The target was a DUF86 domain-containing protein from Thermoproteaceae.

Target sequence: MARIRALAEYAAKLTAYLDGVVKRGYDLADWDDLMAILHALQLQAQALVDAAQRAASLLGEPAQTYAEAGESLFRRGVFDAEDLRLYRSIVGFRNVVVCGYASVDAARVDEILRTGLYRKVLALIDKIARALPDPQ

Starting nanobody (VHH) binder, numbered sequentially along the chain: QVKLQQSGGGLVQPGGSLRLSCAASESIEGFKSVGWYRQAPGNQRELVATIKGGSTPEYADSVKGRFTISRDNAKNTVYLQMNNLEPGDTAVYYCNLVVLLFYGEDENYWGQGTQVTVSS

This is the structural model for those sequences.
């Protein structure tokens, strides 16, 4: 409960950072921009999968993988079908970034930033936090 | 899984106006693109208007200045305002949504189509 709330607060800071990056402008061909952006997105994704795994455990369905955690939250009605689809794609992205930044599709990262899709990571974490008993 | 339900359309005289609507069953925020295509009998489906996420609307040359694409994210709905209609605008109009994902193939969804007929 308190840990999921802390993950949400952390993700909110990362989201605000990315908002600032989009507002200032960025260049994904610039290595410094790319590294900072990928790291922020990686940390955002990690916060979500950690929150999902902890929530699954608190709901009595401890998950051995991040993918299983998303499935558990869908079965429990925390995620709807759109949420689960997005969650799965975030798990996939996180796995690629963890394997190495050279494997990341920069055009996809640019789209994630320009569309504001990264904000939905925070929205999923907030949804998890609200679905559990009083997080205080 | 996203369902697109279209409404509007019909028969109109040259110079008239119509407004097409397309309601999505899921959020259209963070989309890769939303758009309208049309297909006249015997022709291939062609782009009419599109809004790419983070970008301004784009239009086919044949409809510039006459058609306006817009969206209402709160209602998950995309609109096409068609003014000063011409017989050449007669077609079945389809709405399109491309959902952006973090990883994997983007998801492409189509509405059921609605007939627009411009005839005197």
């Amino acid at each position: 409960m308190a840990r999921i709330r802390a993950l949400a607060e952390y993700a909110a800071k990362l989201t605000a950072y990315l908002d600032g990056v989009v507002k200032r402008g960025y260049d994904l061909a610039d290595w410094d921009d790319l590294m900072a952006i990928l790291h922020a997105l990686q940390l955002q994704a990690q916060a979500l999968v950690d929150a999902a795994q902890r929530a699954a455990s608190l709901l009595g369905e401890p998950a051995q993988t991040y993918a299983e955690a998303g499935e558990s939250l869908f079965r429990r009605g925390v995620f709807d079908a759109e949420d689960l689809r997005l969650y799965r794609s975030i798990v996939g992205f996180r796995n690629v970034v963890v394997c190495g930044y050279a494997s990341v599709d920069a055009a996809r990262v640019d789209e994630i930033l320009r569309t504001g899709l990264y904000r939905k990571v925070l929205a999923l974490i907030d949804k998890i936090a609200r679905a559990l008993p009083d997080p205080q | 899984q996203v369902k697109l339900q279209q409404s509007g359309g019909g028969l109109v005289q040259p110079g008239g106006s119509l407004r097409l609507s397309c309601a999505a069953s899921e959020s259209i925020e963070g989309f890769k693109s939303v758009g309208w295509y049309r297909q006249a009998p015997g022709n291939q489906r062609e782009l009419v208007a599109t809004i790419k996420g983070g970008s301004t609307p784009e239009y086919a040359d044949s409809v510039k200045g006459r058609f306006t694409i817009s969206r209402d994210n709160a209602k998950n709905t995309v609109y096409l305002q068609m003014n000063n209609l011409e017989p050449g605008d007669t077609a079945v109009y389809y709405c399109n949504l491309v959902v952006l994902l973090f990883y994997g193939e983007d998801e492409n969804y189509w509405g059921q189509g609605t007939q627009v007929t411009v005839s005197s």

Every structure and binding outcome here was predicted from a modeled interface, and none was measured.

Consider first Lys32→His with Tyr103→Leu in the binder. Relative to the starting sequence, which served as the initial reference, predicted affinity was lowered. Lys32 in CDR1 had formed a salt bridge with target Glu111, and Tyr103 in CDR3 had lain against target Ser89, Gly92, Phe93 and Val96. Histidine is shorter than lysine and usually uncharged, so the bridge may have suffered, but the design could not be placed reliably on the target and neither replacement could be singled out.

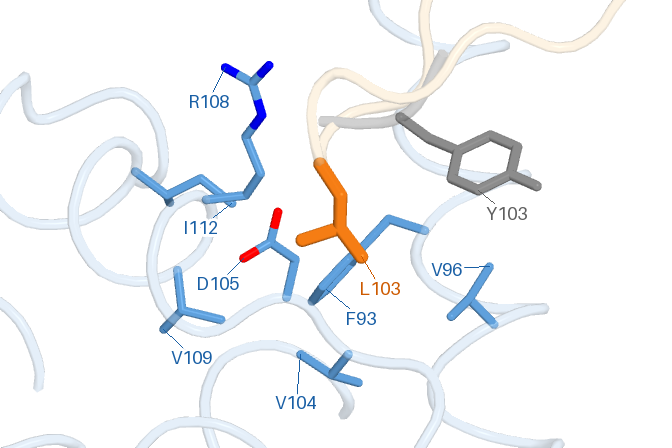
Tyr103→Leu, with the old side chain in gray, the new one in orange and target residues, including Phe93, Val96 and Arg108, in blue. Dashes in these pictures mark polar contacts in a single prediction; a bond that most other predictions lack is treated as absent in the text.

For Gly104→Leu, the modeled interface was likely worse than that of the reference. The backbone of this CDR3 glycine had made a hydrogen bond to target Arg108. No dependable structure emerged for the design, although one possible reading was that a bulky hydrophobic side chain did not suit this polar spot.

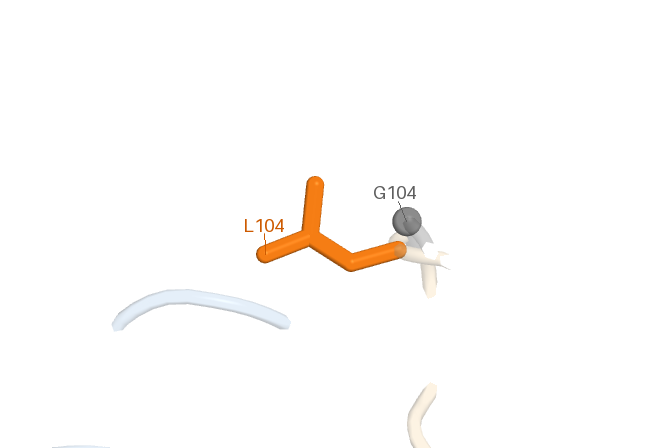
Gly104→Leu in the binder, with no target residue close enough to be drawn.

In silico, Leu100→Arg, Phe102→Asn and Tyr103→Leu together lowered affinity greatly. Binder Phe102 had nestled among target Leu86, Ile90, Phe93, Ile112, Leu117 and Val121, a hydrophobic patch to which a small polar asparagine would offer little. Binder Leu100 had rested against target Arg108, Glu111, Thr115 and Leu117, where an arginine might be repelled by Arg108. Both explanations were inferences, since the new binding arrangement was uncertain. The reference was unchanged.

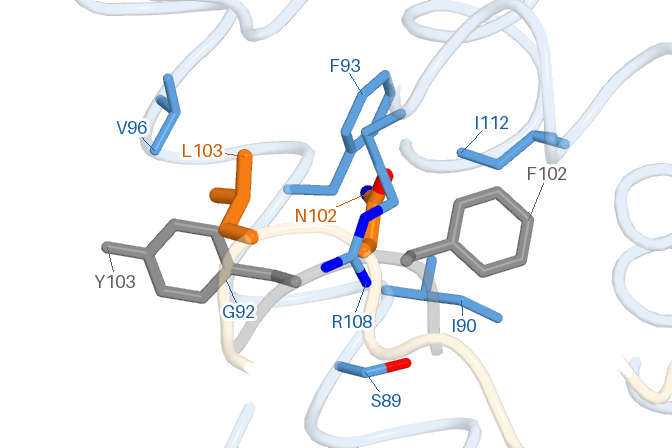
Phe102→Asn and Tyr103→Leu, overlaid on the reference pose, with target Ile90, Phe93, Val96 and Ile112.

The binder with Glu26→Arg and Lys52→Arg was expected to bind more avidly than the reference. In CDR1, Glu26 had paired with target Arg85 but had also sat against the like-charged target Glu82. Arg26 gave up the first interaction and turned the second into a salt bridge, while binder Leu100 gained contact with target Ile112. Position 52 in CDR2 made no lasting contact with either side chain, so the charge reversal seemed the likelier cause. This design became the reference.

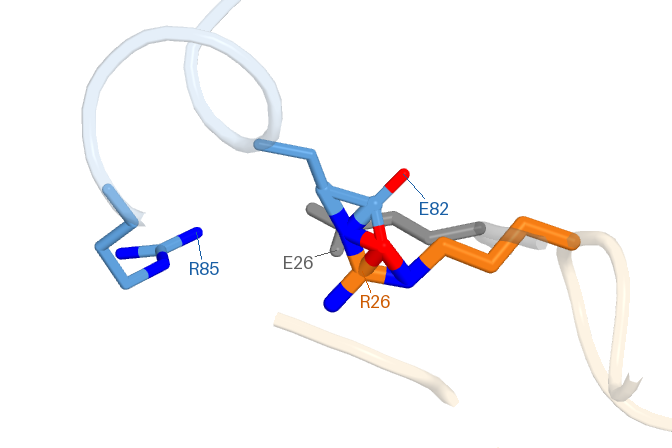
Glu26→Arg beside target Glu82 and Arg85.

After Leu101→Phe, Tyr103→Ile and Glu105→Ser, all in CDR3, predicted affinity was higher. Phe101 kept the leucine's contacts with target Leu86 and Ser89 and its backbone hydrogen bond to target Arg108, and it also reached target Arg85, whose side chain can favor an aromatic neighbor. Ile103 still touched target Ser89 and Gly92 but no longer Phe93 or Val96, and position 105 had no steady partner before or after. Elsewhere, binder Arg26 traded its bridge to target Glu82 for one to Asp83. The wider reach of the ring may have helped, though its effect was not isolated. All three replacements passed into the new reference.

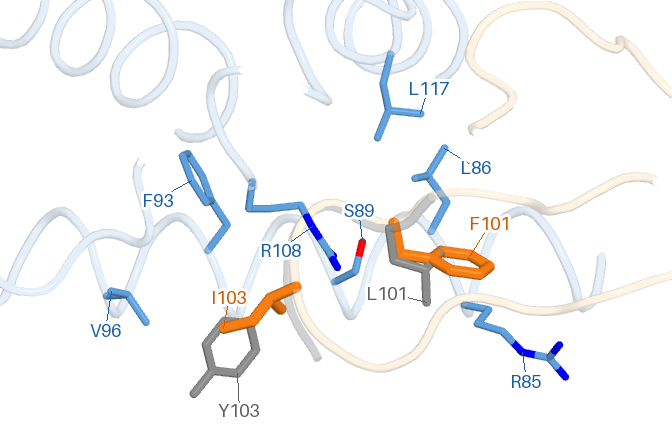
Leu101→Phe and Tyr103→Ile with target Arg85, Leu86, Ser89, Phe93 and Val96.

When Phe102→Ile and Tyr109→Trp were applied, computed binding fell sharply, and both were discarded. Binder Tyr109 had only grazed target Glu82 and Arg85, whereas Phe102 had occupied the hydrophobic patch. The smaller, β-branched isoleucine may have filled that space poorly despite being nonpolar. Without a trustworthy structure, however, harm from the larger tryptophan could not be excluded.

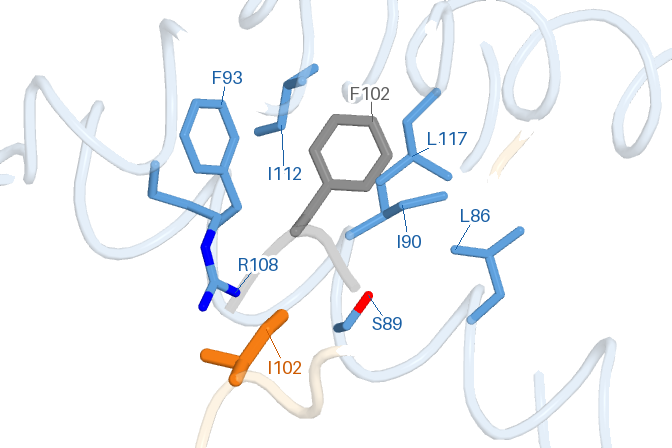
Phe102→Ile, overlaid on the reference pose, among target Leu86, Ile90, Phe93, Ile112 and Leu117.

Consider next Gly54→Lys, Ser55→Asn and Leu100→Arg. Predicted affinity dropped far below that of the reference, which was retained. The two CDR2 residues had lightly brushed target Arg114, and Leu100 had lain against target Arg108. The design thus put positive charges at positions near two target arginines. Repulsion was a plausible cause, though the complex was too uncertain to show it.

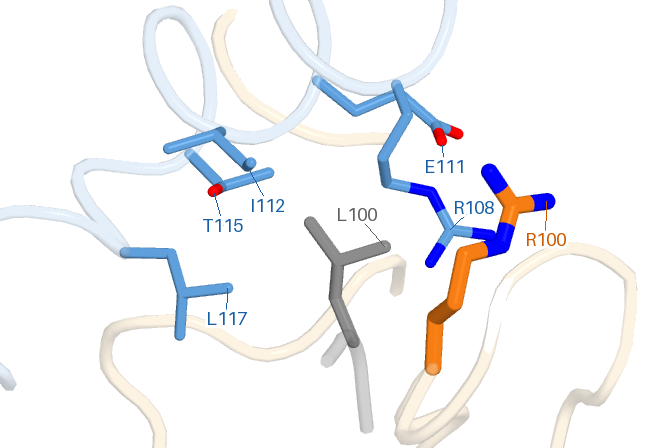
Leu100→Arg, overlaid on the reference pose, with target Arg108, Glu111, Thr115 and Leu117.

For Arg26→Glu with Phe101→Pro, the modeled interface was likely far worse than that of the reference. Binder Arg26 had been bridging to target Asp80 and Asp83, both of which would repel a glutamate. Proline would give up the ring's packing against target Arg85, Leu86 and Ser89 and might distort the backbone that bonded to target Arg108. The design found no convincing placement and was set aside.

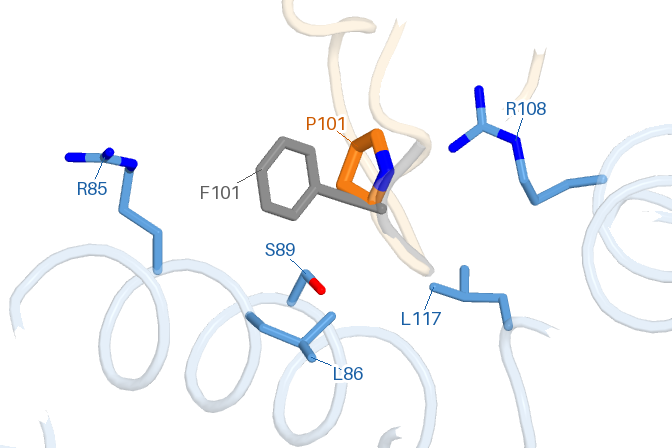
Phe101→Pro with target Arg85, Leu86, Ser89 and Arg108.

In silico, Lys32→Arg, Leu100→Ile and Phe101→Leu lowered affinity. Binder Arg32 preserved the salt bridge to target Glu111 but came close to the positive target Arg108. In CDR3, Ile100 lost contact with that arginine, Gly104 lost its hydrogen bond to it, and Leu101 fell short of target Arg85. Each replacement was chemically conservative, yet the small losses apparently added up, and none was kept.

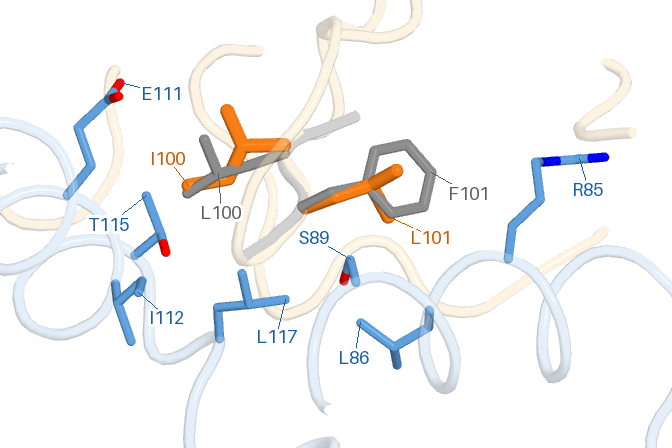
Phe101→Leu and Leu100→Ile with target Arg85, Leu86, Glu111, Thr115 and Leu117.

The binder with Arg26→Glu, Phe101→Gly and Ile103→Tyr was expected to bind far less avidly than the reference. It returned a negative charge to the position facing target Asp80, Glu82 and Asp83, and it removed the side chain at 101 altogether, probably loosening CDR3. Restoring the original tyrosine did not make up for these changes. The new contacts could not be established, and the reference stood.

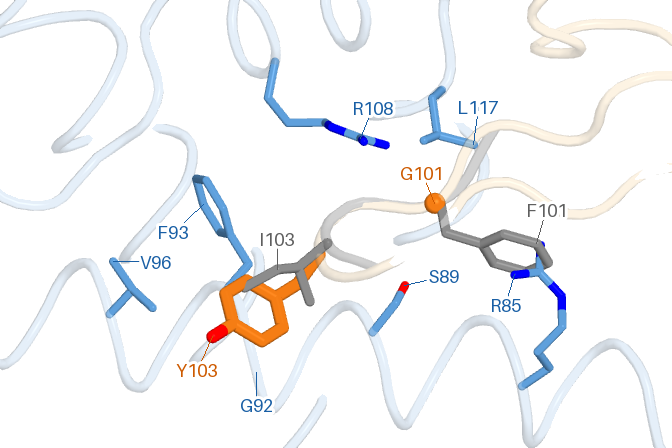
Ile103→Tyr and Phe101→Gly with target Arg85, Ser89, Gly92, Phe93 and Val96.

After Asp106→Trp, Glu107→Asp and Tyr109→His, predicted affinity was much lower, and the design was dropped. In the reference, CDR3 residues Asp106 and Glu107 had formed salt bridges with target Arg108 and Arg85, respectively. Tryptophan could not supply the first charge, and the shorter aspartate might have struggled to maintain the second bridge. No reliable structure was available to separate these effects from that of the histidine.

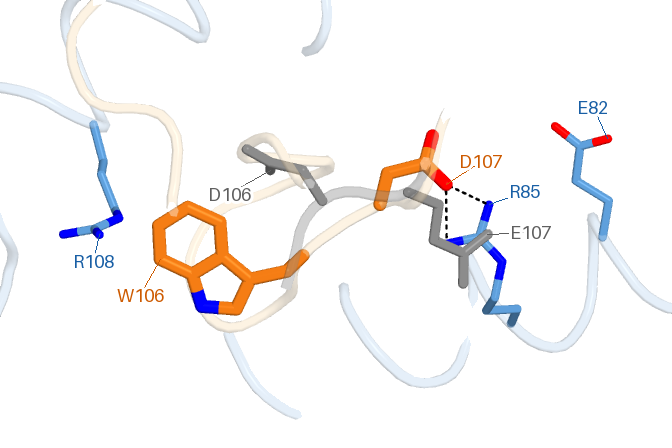
Glu107→Asp and Asp106→Trp with target Glu82, Arg85 and Arg108.

When Phe31→Val was applied alone, computed binding went up, and the design became the reference. Both side chains at this CDR1 position only skimmed target Thr115, so direct contacts did not explain the gain. The loops may instead have settled differently. Binder Gly54 gained a hydrogen bond between its backbone and that of target Arg114, and binder Arg26 shifted its pairing from target Asp80 and Asp83 to Glu82, although it also drew near target Lys120.

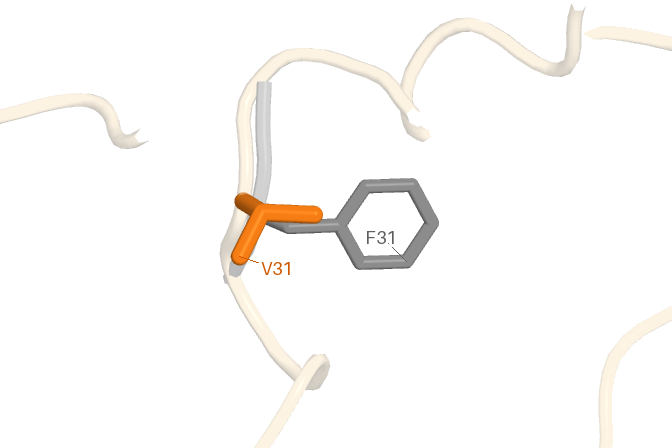
Phe31→Val in the binder, with no target residue near enough to be shown.

Consider Arg26→Glu on its own. Relative to the reference, predicted affinity was lowered. The glutamate still touched target Glu82, but the salt bridge gave way to like-charge proximity with target Asp80 and Glu82. This single replacement isolated position 26 and supported the inference that the acidic patch preferred a positive partner. Arg26 stayed.

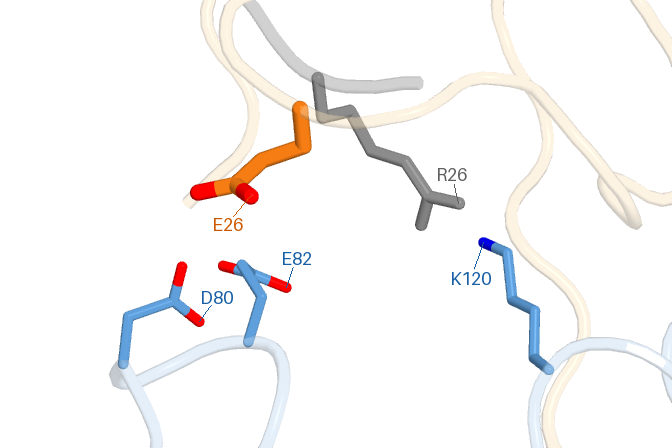
Arg26→Glu with target Asp80, Glu82 and Lys120.

For Gly104→Asp with Asp106→Asn, the modeled interface was likely about equal to that of the reference. Asp104 kept the backbone hydrogen bond to target Arg108 and added a salt bridge to target Arg85, so glycine was not indispensable there. Asn106 held target Arg108 by a hydrogen bond in place of a salt bridge. Binder Arg26 also lost its bridge to target Glu82, and binder Gly54 its bond to target Arg114. Gains and losses seemed to cancel, and the pair was not carried forward.

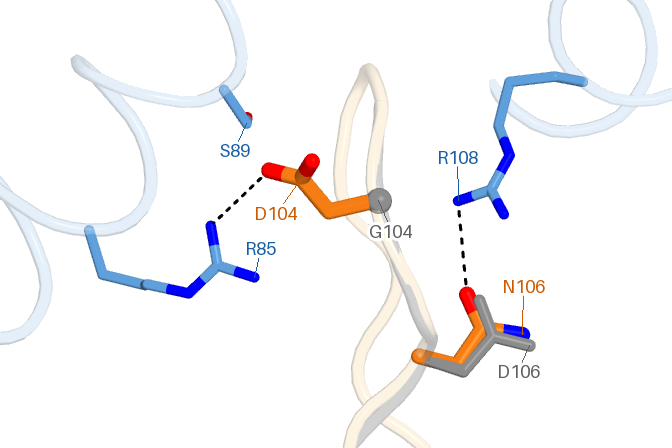
Gly104→Asp and Asp106→Asn with target Arg85, Ser89 and Arg108.

In silico, Leu100→Tyr lowered affinity. The tyrosine retained every contact of the leucine, reached target Ile112, and made hydrogen bonds to target Thr115 and the backbone of target Glu111 and Ile112. These richer contacts did not account for the decline. Fitting the larger ring or stripping water from its hydroxyl may have cost more than the bonds returned. Leucine was kept.

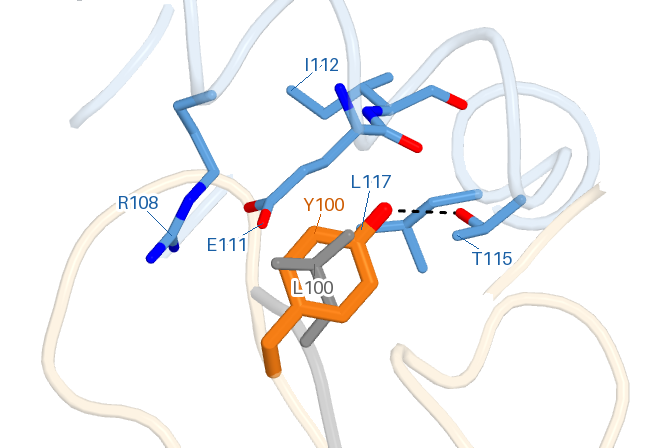
Leu100→Tyr among target Arg108, Glu111, Ile112, Thr115 and Leu117.

The binder with Gly54→Asp and Val99→Ala was expected to bind about as avidly as the reference. Position 54 exchanged its backbone hydrogen bond with target Arg114 for a salt bridge to the same residue, perhaps an even trade, while position 99 had no persistent contact in either form. New interactions elsewhere, including a backbone hydrogen bond between binder Gly30 and target Thr115, brought no evident net benefit. The reference was unchanged.

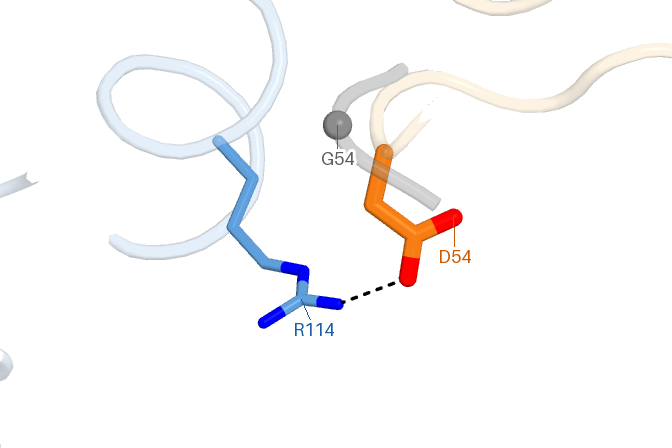
Gly54→Asp beside target Arg114.

After Leu100→Lys, Phe101→Tyr and Gly104→Met, predicted affinity was far lower, and the design was rejected. All three binder positions had engaged target Arg108, through either packing or backbone hydrogen bonds. A positive charge at 100 and hydrophobic bulk at 104 echoed earlier unfavorable designs, but the complex could not be modeled with confidence, and the share of each replacement remained unknown.

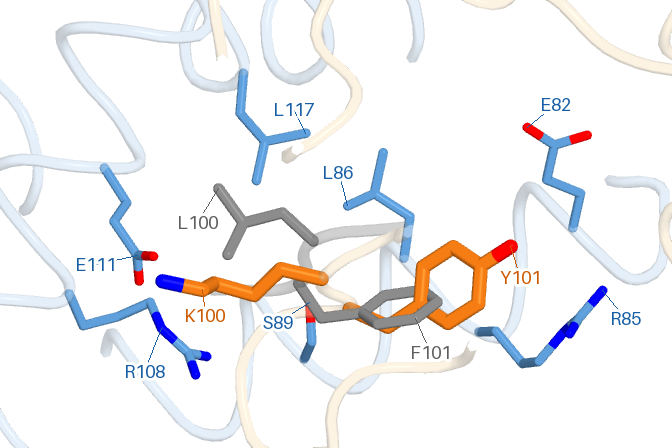
Phe101→Tyr and Leu100→Lys, overlaid on the reference pose, with target Arg85, Leu86, Arg108 and Glu111.

When Leu100→Arg and Tyr109→Ser were applied, computed binding went down steeply, and neither was adopted. In the reference, binder Tyr109 had made a hydrogen bond to target Arg85, which serine was probably too short to preserve. Arginine again put charge where leucine had lain against target Arg108 and Leu117. Either change could have contributed, as no clear binding arrangement emerged.

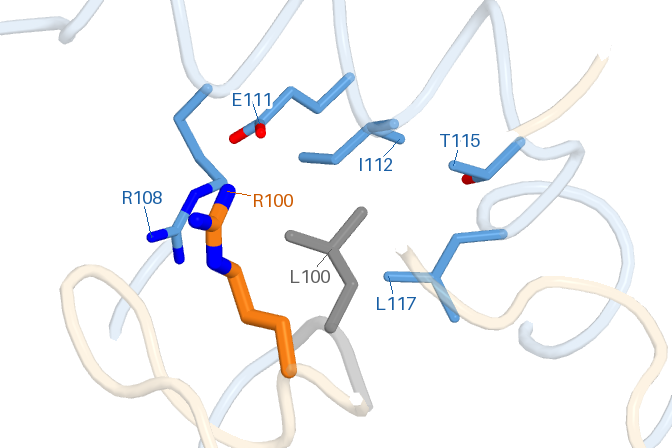
Leu100→Arg, overlaid on the reference pose, among target Arg108, Glu111, Ile112, Thr115 and Leu117.

The best design was therefore the reference established by Phe31→Val, which also carried Glu26→Arg, Lys52→Arg, Leu101→Phe, Tyr103→Ile and Glu105→Ser. It was predicted to bind far better than the starting nanobody, with moderate confidence in the modeled interface.

Final sequence: QVKLQQSGGGLVQPGGSLRLSCAASRSIEGVKSVGWYRQAPGNQRELVATIRGGSTPEYADSVKGRFTISRDNAKNTVYLQMNNLEPGDTAVYYCNLVVLFFIGSDENYWGQGTQVTVSS

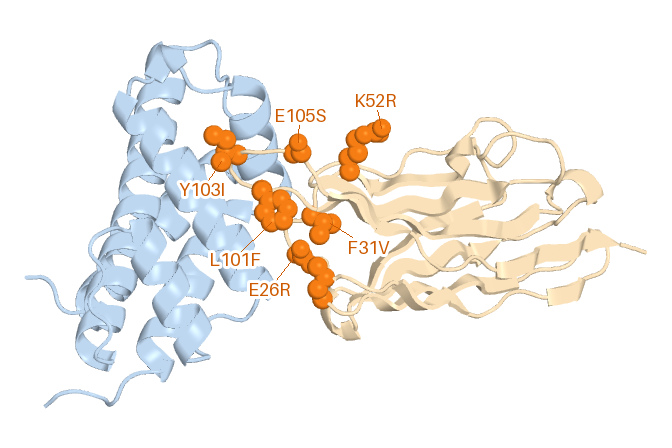
The whole final complex, with the target in pale blue, the binder in pale orange and side chains that differ from the start as orange spheres.

Taken together, the predictions favored an interface carried by a hydrophobic stretch of CDR3. Binder Phe102 filled the patch formed by target Leu86, Ile90, Phe93, Ile112, Leu117 and Val121, while Phe101 extended the packing to target Arg85. Both were best kept as phenylalanine, though they were only ever replaced alongside other residues. Leucine was preferred to tyrosine at binder position 100, and isoleucine sufficed at 103.

Around this core, the predictions favored complementary charges: binder Arg26 facing the acidic patch around target Glu82, Lys32 facing target Glu111, and Asp106 and Glu107 facing target Arg108 and Arg85. They also preferred valine to phenylalanine at binder position 31, and they accepted either glycine at 104 or aspartate accompanied by Asn106. They argued against a negative charge at 26 and hydrophobic bulk at 104. On the evidence of combined replacements, they also discouraged a positive charge at 100, glycine or proline at 101, and smaller side chains at 102.